# Substitutions in a minibinder against holo-[acyl-carrier-protein] synthase

The target was bacterial holo-[acyl-carrier-protein] synthase, which attaches a phosphopantetheine arm to acyl carrier protein. Its site combined a largely helical, aromatic-rich pocket with a neighboring tryptophan-bearing loop. All complexes were computer models, so structures and outcomes alike were predicted rather than measured.

Target sequence: MIIGIGVDIIDIKSFTESFNKSKRFRQRVFTENEIAYCESKPNKFQHYAARFAAKEAVMKAIGTGWSKGIQWTQIETINNGKENQQLKNDKRDMNGGKPEIRLSGKTLERSKDMGVDNIHISLSHSETQVIAFVVLENHK

Starting binder: SKIKIDPKNPETLEALESAASSLLNEQAKIVAEKYKDDPFKARLVQQELNLVVSDFVDEVKANPGKYTLDEVQEIMKELVREELKKQ

In silico complex, binder last:
């Protein structure tokens, strides 16, 4: 059963300008793992923008109002290193592998209260934009 | 508004939640206008305001009878004001 849907679209240039204006943006929004991943990529701002869009999409899918302690860093996009190694001879792995969402803290608690047992994410981009689409699912 | 806030008293709990929501909704409009040319900055700033207020609301709930509604409202306003100075 689908219990929440979220979508976010981000203009990469506008995001990059804001990212570069704020020295705190990186540390307040992204986890150390996300920073390390994005900084390893030649098109790092596209990857940062995609992860921000993912966080926004998750927040929209979970719900509403002032967040009672939900933080950006509690919503992490991850790429499994073993999956990346298994796909290293496949040119599709050059696109960063298949992203997954890991929740922590109060965001994880909220998702459990909603009955979420699976989170699906799809990321896509053009030359100028990224989009994140999130589905929260309960198999009960 | 000299009434002490106690989470076991639903009227005072509702007053606490309403005060926090009202303040943060008002601030969201101000933040959106102030940073209308940089919506990512607006989102970042508003999230920081939400977090400082949320942390204080949690403290009020954890300390029944320590705070009046008037005190809570003034403290939340000051927390928002101080966080905005950092931006």
């Amino acid at each position: 059963m689908i219990i929440g849907i979220g979508v976010d679209i981000i203009d990469i240039k506008s995001f990059t300008e804001s990212f570069n204006k704020s020295k705190r943006f990186r540390q307040r929004v992204f986890t150390e793992n996300e920073i390390a991943y994005c900084e390893s990529k030649p098109n790092k701002f596209q990857h940062y923008a995609a992860r921000f869009a993912a966080k926004e999409a998750v927040m929209k899918a979970i719900g509403t109002g002032w967040s009672k302690g939900i933080q950006w860093t509690q919503i992490e996009t991850i790429n499994n290193g073993k999956e990346n190694q298994q796909l290293k001879n496949d040119k599709r792995d050059m696109n960063g592998g298949k992203p997954e969402i890991r929740l922590s803290g109060k965001t994880l608690e909220r998702s459990k209260d909603m009955g979420v047992d699976n989170i699906h994410i799809s990321l896509s981009h053009s030359e100028t934009q990224v989009i994140a689409f999130v589905v929260l699912e309960n198999h009960k | 508004s000299k009434i002490k806030i106690d989470p076991k008293n639903p009227e005072t709990l509702e007053a606490l939640e309403s005060a926090a929501s009202s303040l943060l909704n008002e601030q969201a409009k101000i933040v959106a206008e102030k940073y209308k040319d940089d919506p990512f900055k607006a989102r970042l700033v508003q999230q920081e305001l939400n977090l400082v207020v949320s942390d204080f609301v949690d403290e009020v709930k954890a300390n029944p009878g320590k705070y009046t509604l008037d005190e809570v409202q003034e403290i939340m306003k000051e927390l928002v004001r101080e966080e905005l100075k950092k931006q």

The binder's second helix placed F40 among target I10, F15 and F52, and formed salt bridges from R43, E48 and D58 to target E56, R28 and K106. Binder A20, L24, N50, S54 and V57 surrounded W66 in the target loop. Every substitution below was made in the binder.

## S22A and N50D

This mutant ranked worse than the starting design. S22, in the first helix, had made no lasting target contact, while N50 had rested against target W66. The mutant could not be placed reliably on the target, and neither substitution could be singled out as the cause.

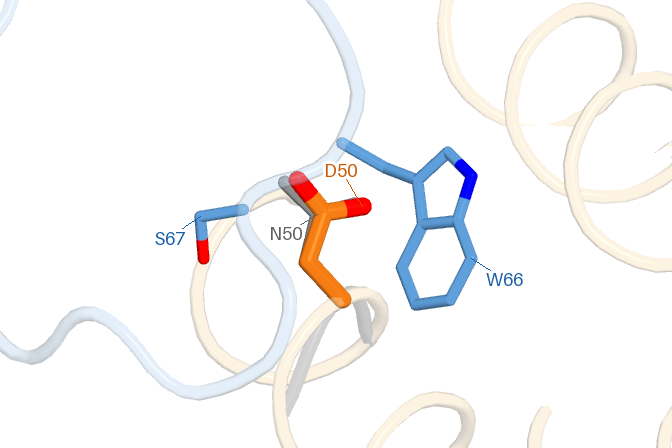
N50D overlaid on the earlier pose near target W66 and S67, with the old side chain gray, the new one orange and target residues blue. Only one of the repeated predictions is pictured each time, with dashes for its possible hydrogen bonds; only those that persist from model to model count as bonds in the text.

## S21D and K41R

With S21D and K41R, the ranking was essentially unchanged. Where serine had grazed target W66, D21 hydrogen-bonded to target S67. R41, like the lysine, only brushed target S18. Binder N25 and Q46 gained contact with W66 while A20, S54 and V57 lost it, so gains and losses may have balanced.

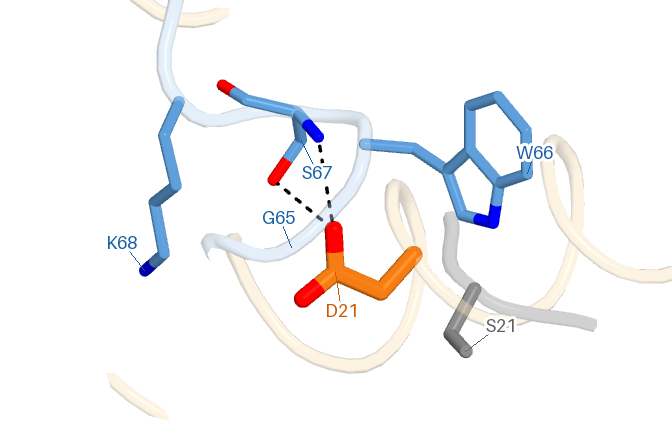
S21D beside target G65, W66, S67 and K68.

## R43H

R43H ranked worse. The arginine, in the second helix, had formed a salt bridge with target E56, and the mutant had no dependable binding pose. Histidine, shorter and mostly uncharged, probably could not maintain that pairing.

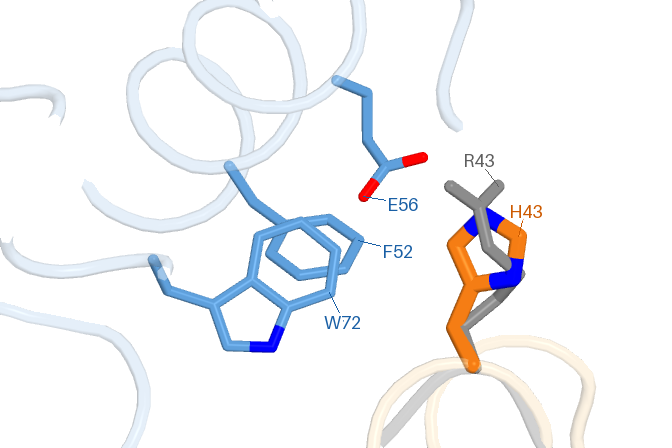
R43H overlaid on the earlier pose near target F52, E56 and W72.

## K41A and L51I

This pair ranked better and became the best design so far. Position 41 remained at the fringe of target S18. At position 51, leucine had met target G69 and Q71, whereas isoleucine met I70 and Q71. Binder D55 gained a salt bridge to target K106, and binder E17 lost one to K68. The branched isoleucine may have suited the loop, but neither substitution was tested alone.

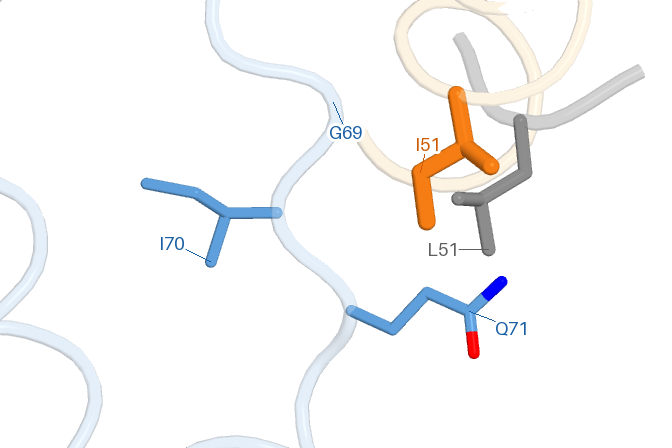
L51I beside target G69, I70 and Q71.

## D58E

Lengthening the acid with D58E left the ranking about the same. The salt bridge to target K106 gave way to glancing contact with S67 and K106, and binder L44 and I51 lost contact with target F52 and I70. That bridge appeared dispensable, at least with the negative charge retained.

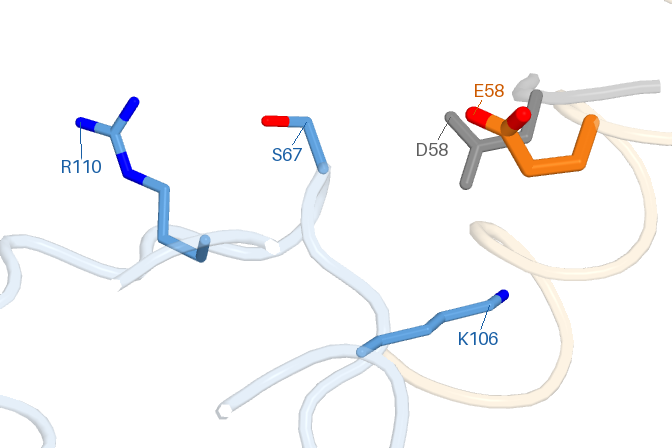
D58E near target S67, K106 and R110.

## R43W

The R43W mutant ranked far worse. Arginine had lain against target W72 while pairing with E56, and with tryptophan no credible complex emerged. Like histidine, tryptophan lacked arginine's dependable positive charge, and its rigid bulk may have added a clash.

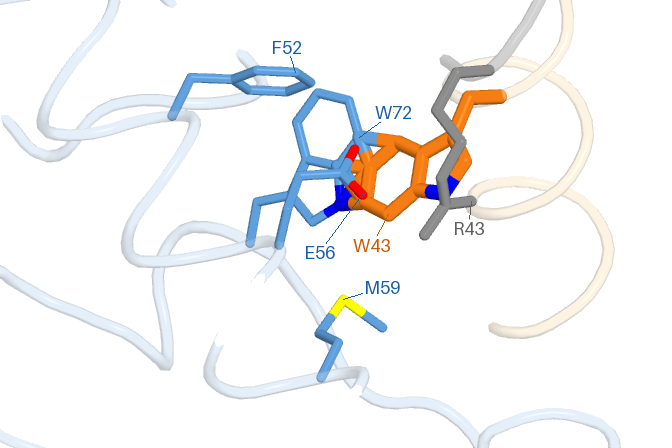
R43W with target F52, E56, M59 and W72.

## V57Y

V57Y made little difference to the ranking. Tyrosine leaned on target W66 as valine had, suggesting room for a larger side chain. Binder E17 gained polar contacts with W66 and K68, but L44 and I51 lost their hydrophobic contacts with target F52 and I70.

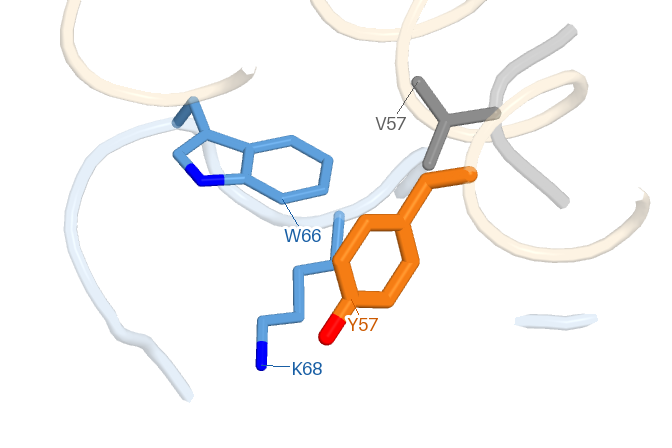
V57Y beside target W66 and K68.

## D38L and K86L

Together, D38L and K86L ranked level with the best design so far. D38, in a binder loop, had hydrogen-bonded to target S18 and paired with K21. Leucine instead lay against the target's E17 and K21, while the backbone of binder F40 and A41 bonded to S18, perhaps compensating. Position 86, in the third helix, kept its backbone hydrogen bond to target R24, which required no particular side chain.

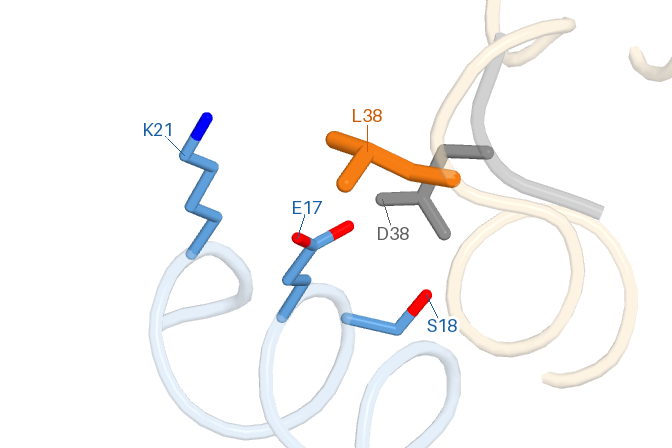
D38L beside target E17, S18 and K21.

## E17D and S54A

The ranking held steady with E17D and S54A. Either acid at binder position 17 only skimmed target W66. Alanine at position 54 settled against W66, replacing serine's faint contacts along target residues 66–69, with no apparent net benefit.

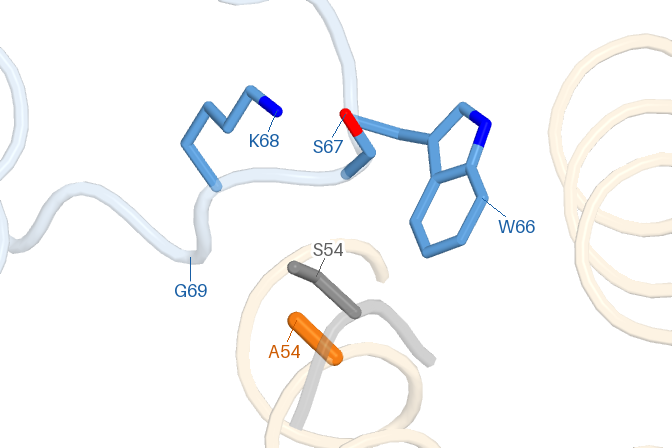
S54A beside target W66, S67, K68 and G69.

## N50D

On its own, N50D ranked better and was carried forward. Asparagine had simply rested against target W66. Aspartate kept that contact and hydrogen-bonded to the S67 side chain and the backbone of S67, K68 and G69. A carboxylate is well suited to gathering a loop's backbone NH groups, which plausibly explained the gain. Binder Q47 and S54 also gained hydrogen bonds to the loop, and E17 recovered its bridge to target K68.

The earlier mutant containing N50D had also carried S22A and lacked K41A and L51I. Either difference could have accounted for its poorer showing.

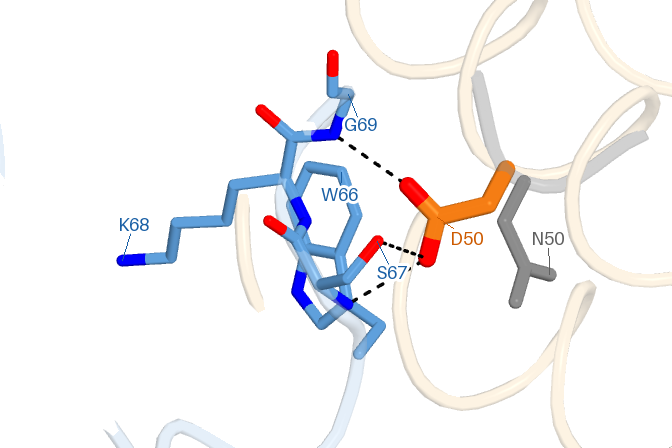
N50D beside target W66, S67, K68 and G69.

## A20R and D50Q

Combining A20R with D50Q ranked far worse, and the binder's position became uncertain. A20 had sat against target W66, where arginine might have been too large. Glutamine, longer than aspartate and neutral, might have disrupted the hydrogen bonds to the target loop. The two effects could not be separated.

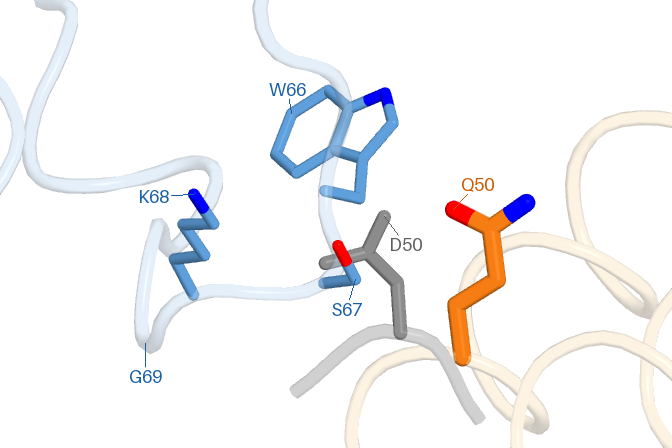
D50Q with target W66, S67, K68 and G69.

## D58K

Reversing the charge with D58K ranked worse. A salt bridge to target K106 became a close approach of positive charges. Binder E17, Q47 and D50 also lost polar contacts with the target loop, although others formed around W66. Since glutamate had been tolerated without the bridge, repulsion was the likelier cause.

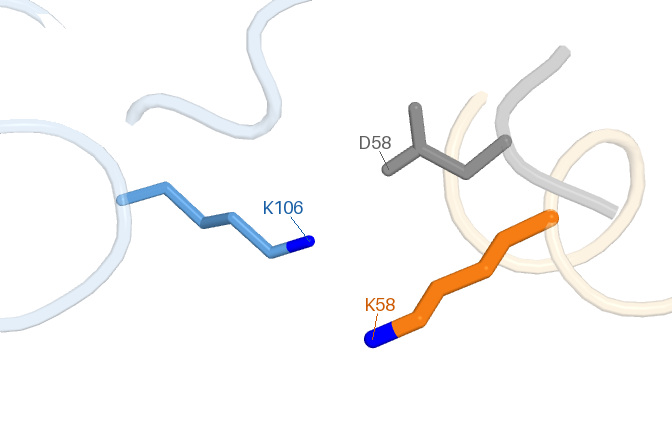
D58K near target K106.

## R43W and Q47V

This double mutant ranked far worse and yielded no trustworthy pose. Besides removing arginine's bridge to target E56, it replaced Q47, which had touched target W72 and hydrogen-bonded to S67 and the I70 backbone. Valine's side chain could form no such bonds, but R43W alone had already ranked far worse, leaving the cost of Q47V unknown.

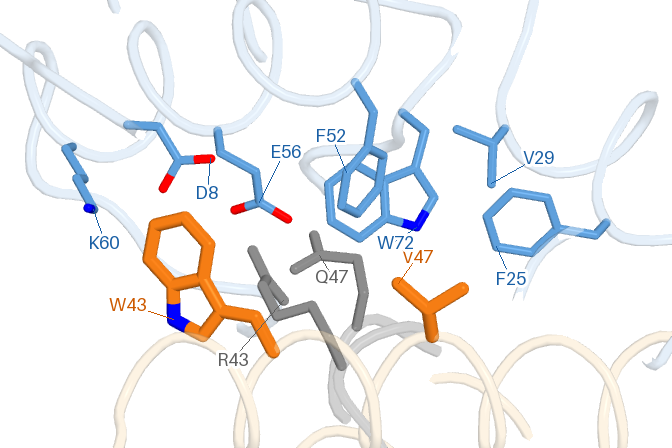
R43W and Q47V with target D8, F25, V29, F52, E56, K60 and W72.

## K29A

K29A ranked much like the best design so far. Neither side chain at this first-helix position made lasting contact with the target, consistent with the neutral result.

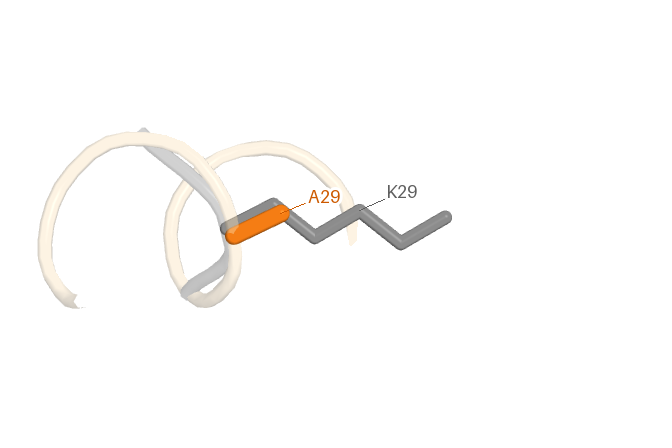
K29A, with no target residue close enough to be drawn.

## S21A

S21A likewise had little effect on the ranking. Alanine sat more closely against target W66 than serine had, and binder L44 gained contact with target R24. These additions were apparently too minor to matter.

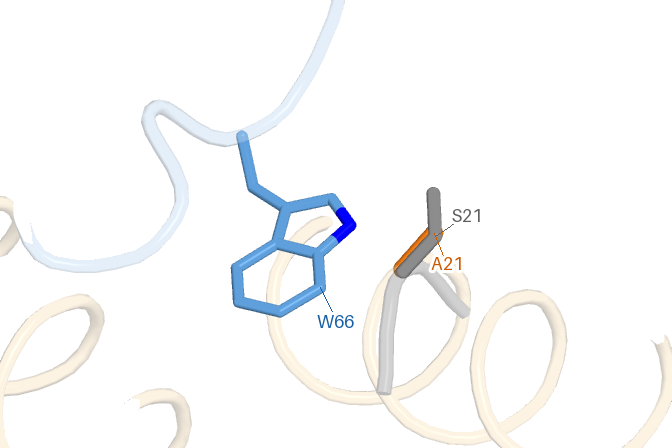
S21A beside target W66.

## E17D

Alone, E17D ranked better and was retained. The shorter acid in the binder's first helix kept the salt bridge to target K68 and added a hydrogen bond to W66. Its earlier, neutral result had come with S54A and without D50, so the benefit may have depended on how those residues held the target loop.

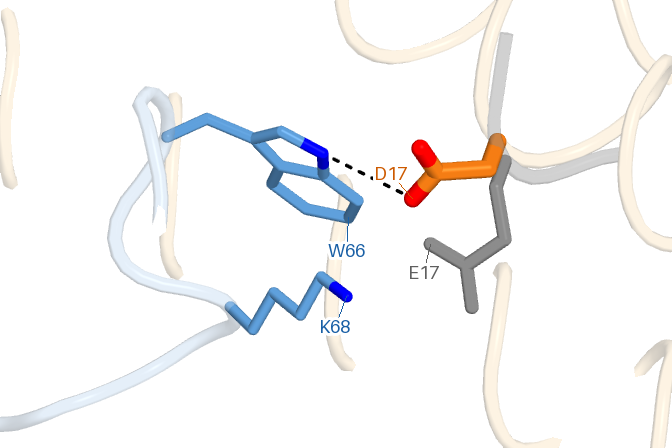
E17D beside target W66 and K68.

## The final design and what the target wants

The best design overall carried E17D, K41A, N50D and L51I. It ranked far better than the start, with a confidently predicted interface.

Final binder: SKIKIDPKNPETLEALDSAASSLLNEQAKIVAEKYKDDPFAARLVQQELDIVVSDFVDEVKANPGKYTLDEVQEIMKELVREELKKQ

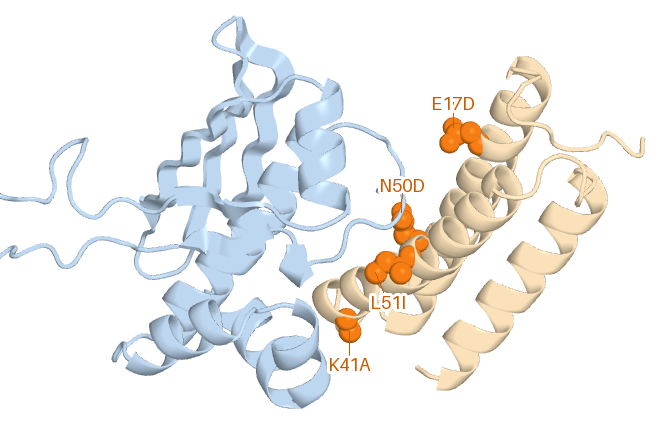
The final complex, with the target pale blue, the binder pale orange and side chains that differ from the start as orange spheres.

The predictions favored arginine at binder position 43, paired with target E56 beside W72, and short acids at positions 50 and 17, engaging the target's W66–G69 loop. Binder A20, L24 and V57 gave W66 nonpolar neighbors, while Q47, I51 and S54 lined the loop. Hydrophobic F40 and L44 occupied the aromatic pocket and E48 paired with target R28, although these three were never varied. Acids at binder positions 55 and 58 complemented target K106.

The predictions disfavored histidine or tryptophan at binder position 43, lysine at 58, and A20R combined with D50Q. Binder positions 21, 29, 38, 57 and 86 tolerated the substitutions tried without a clear gain.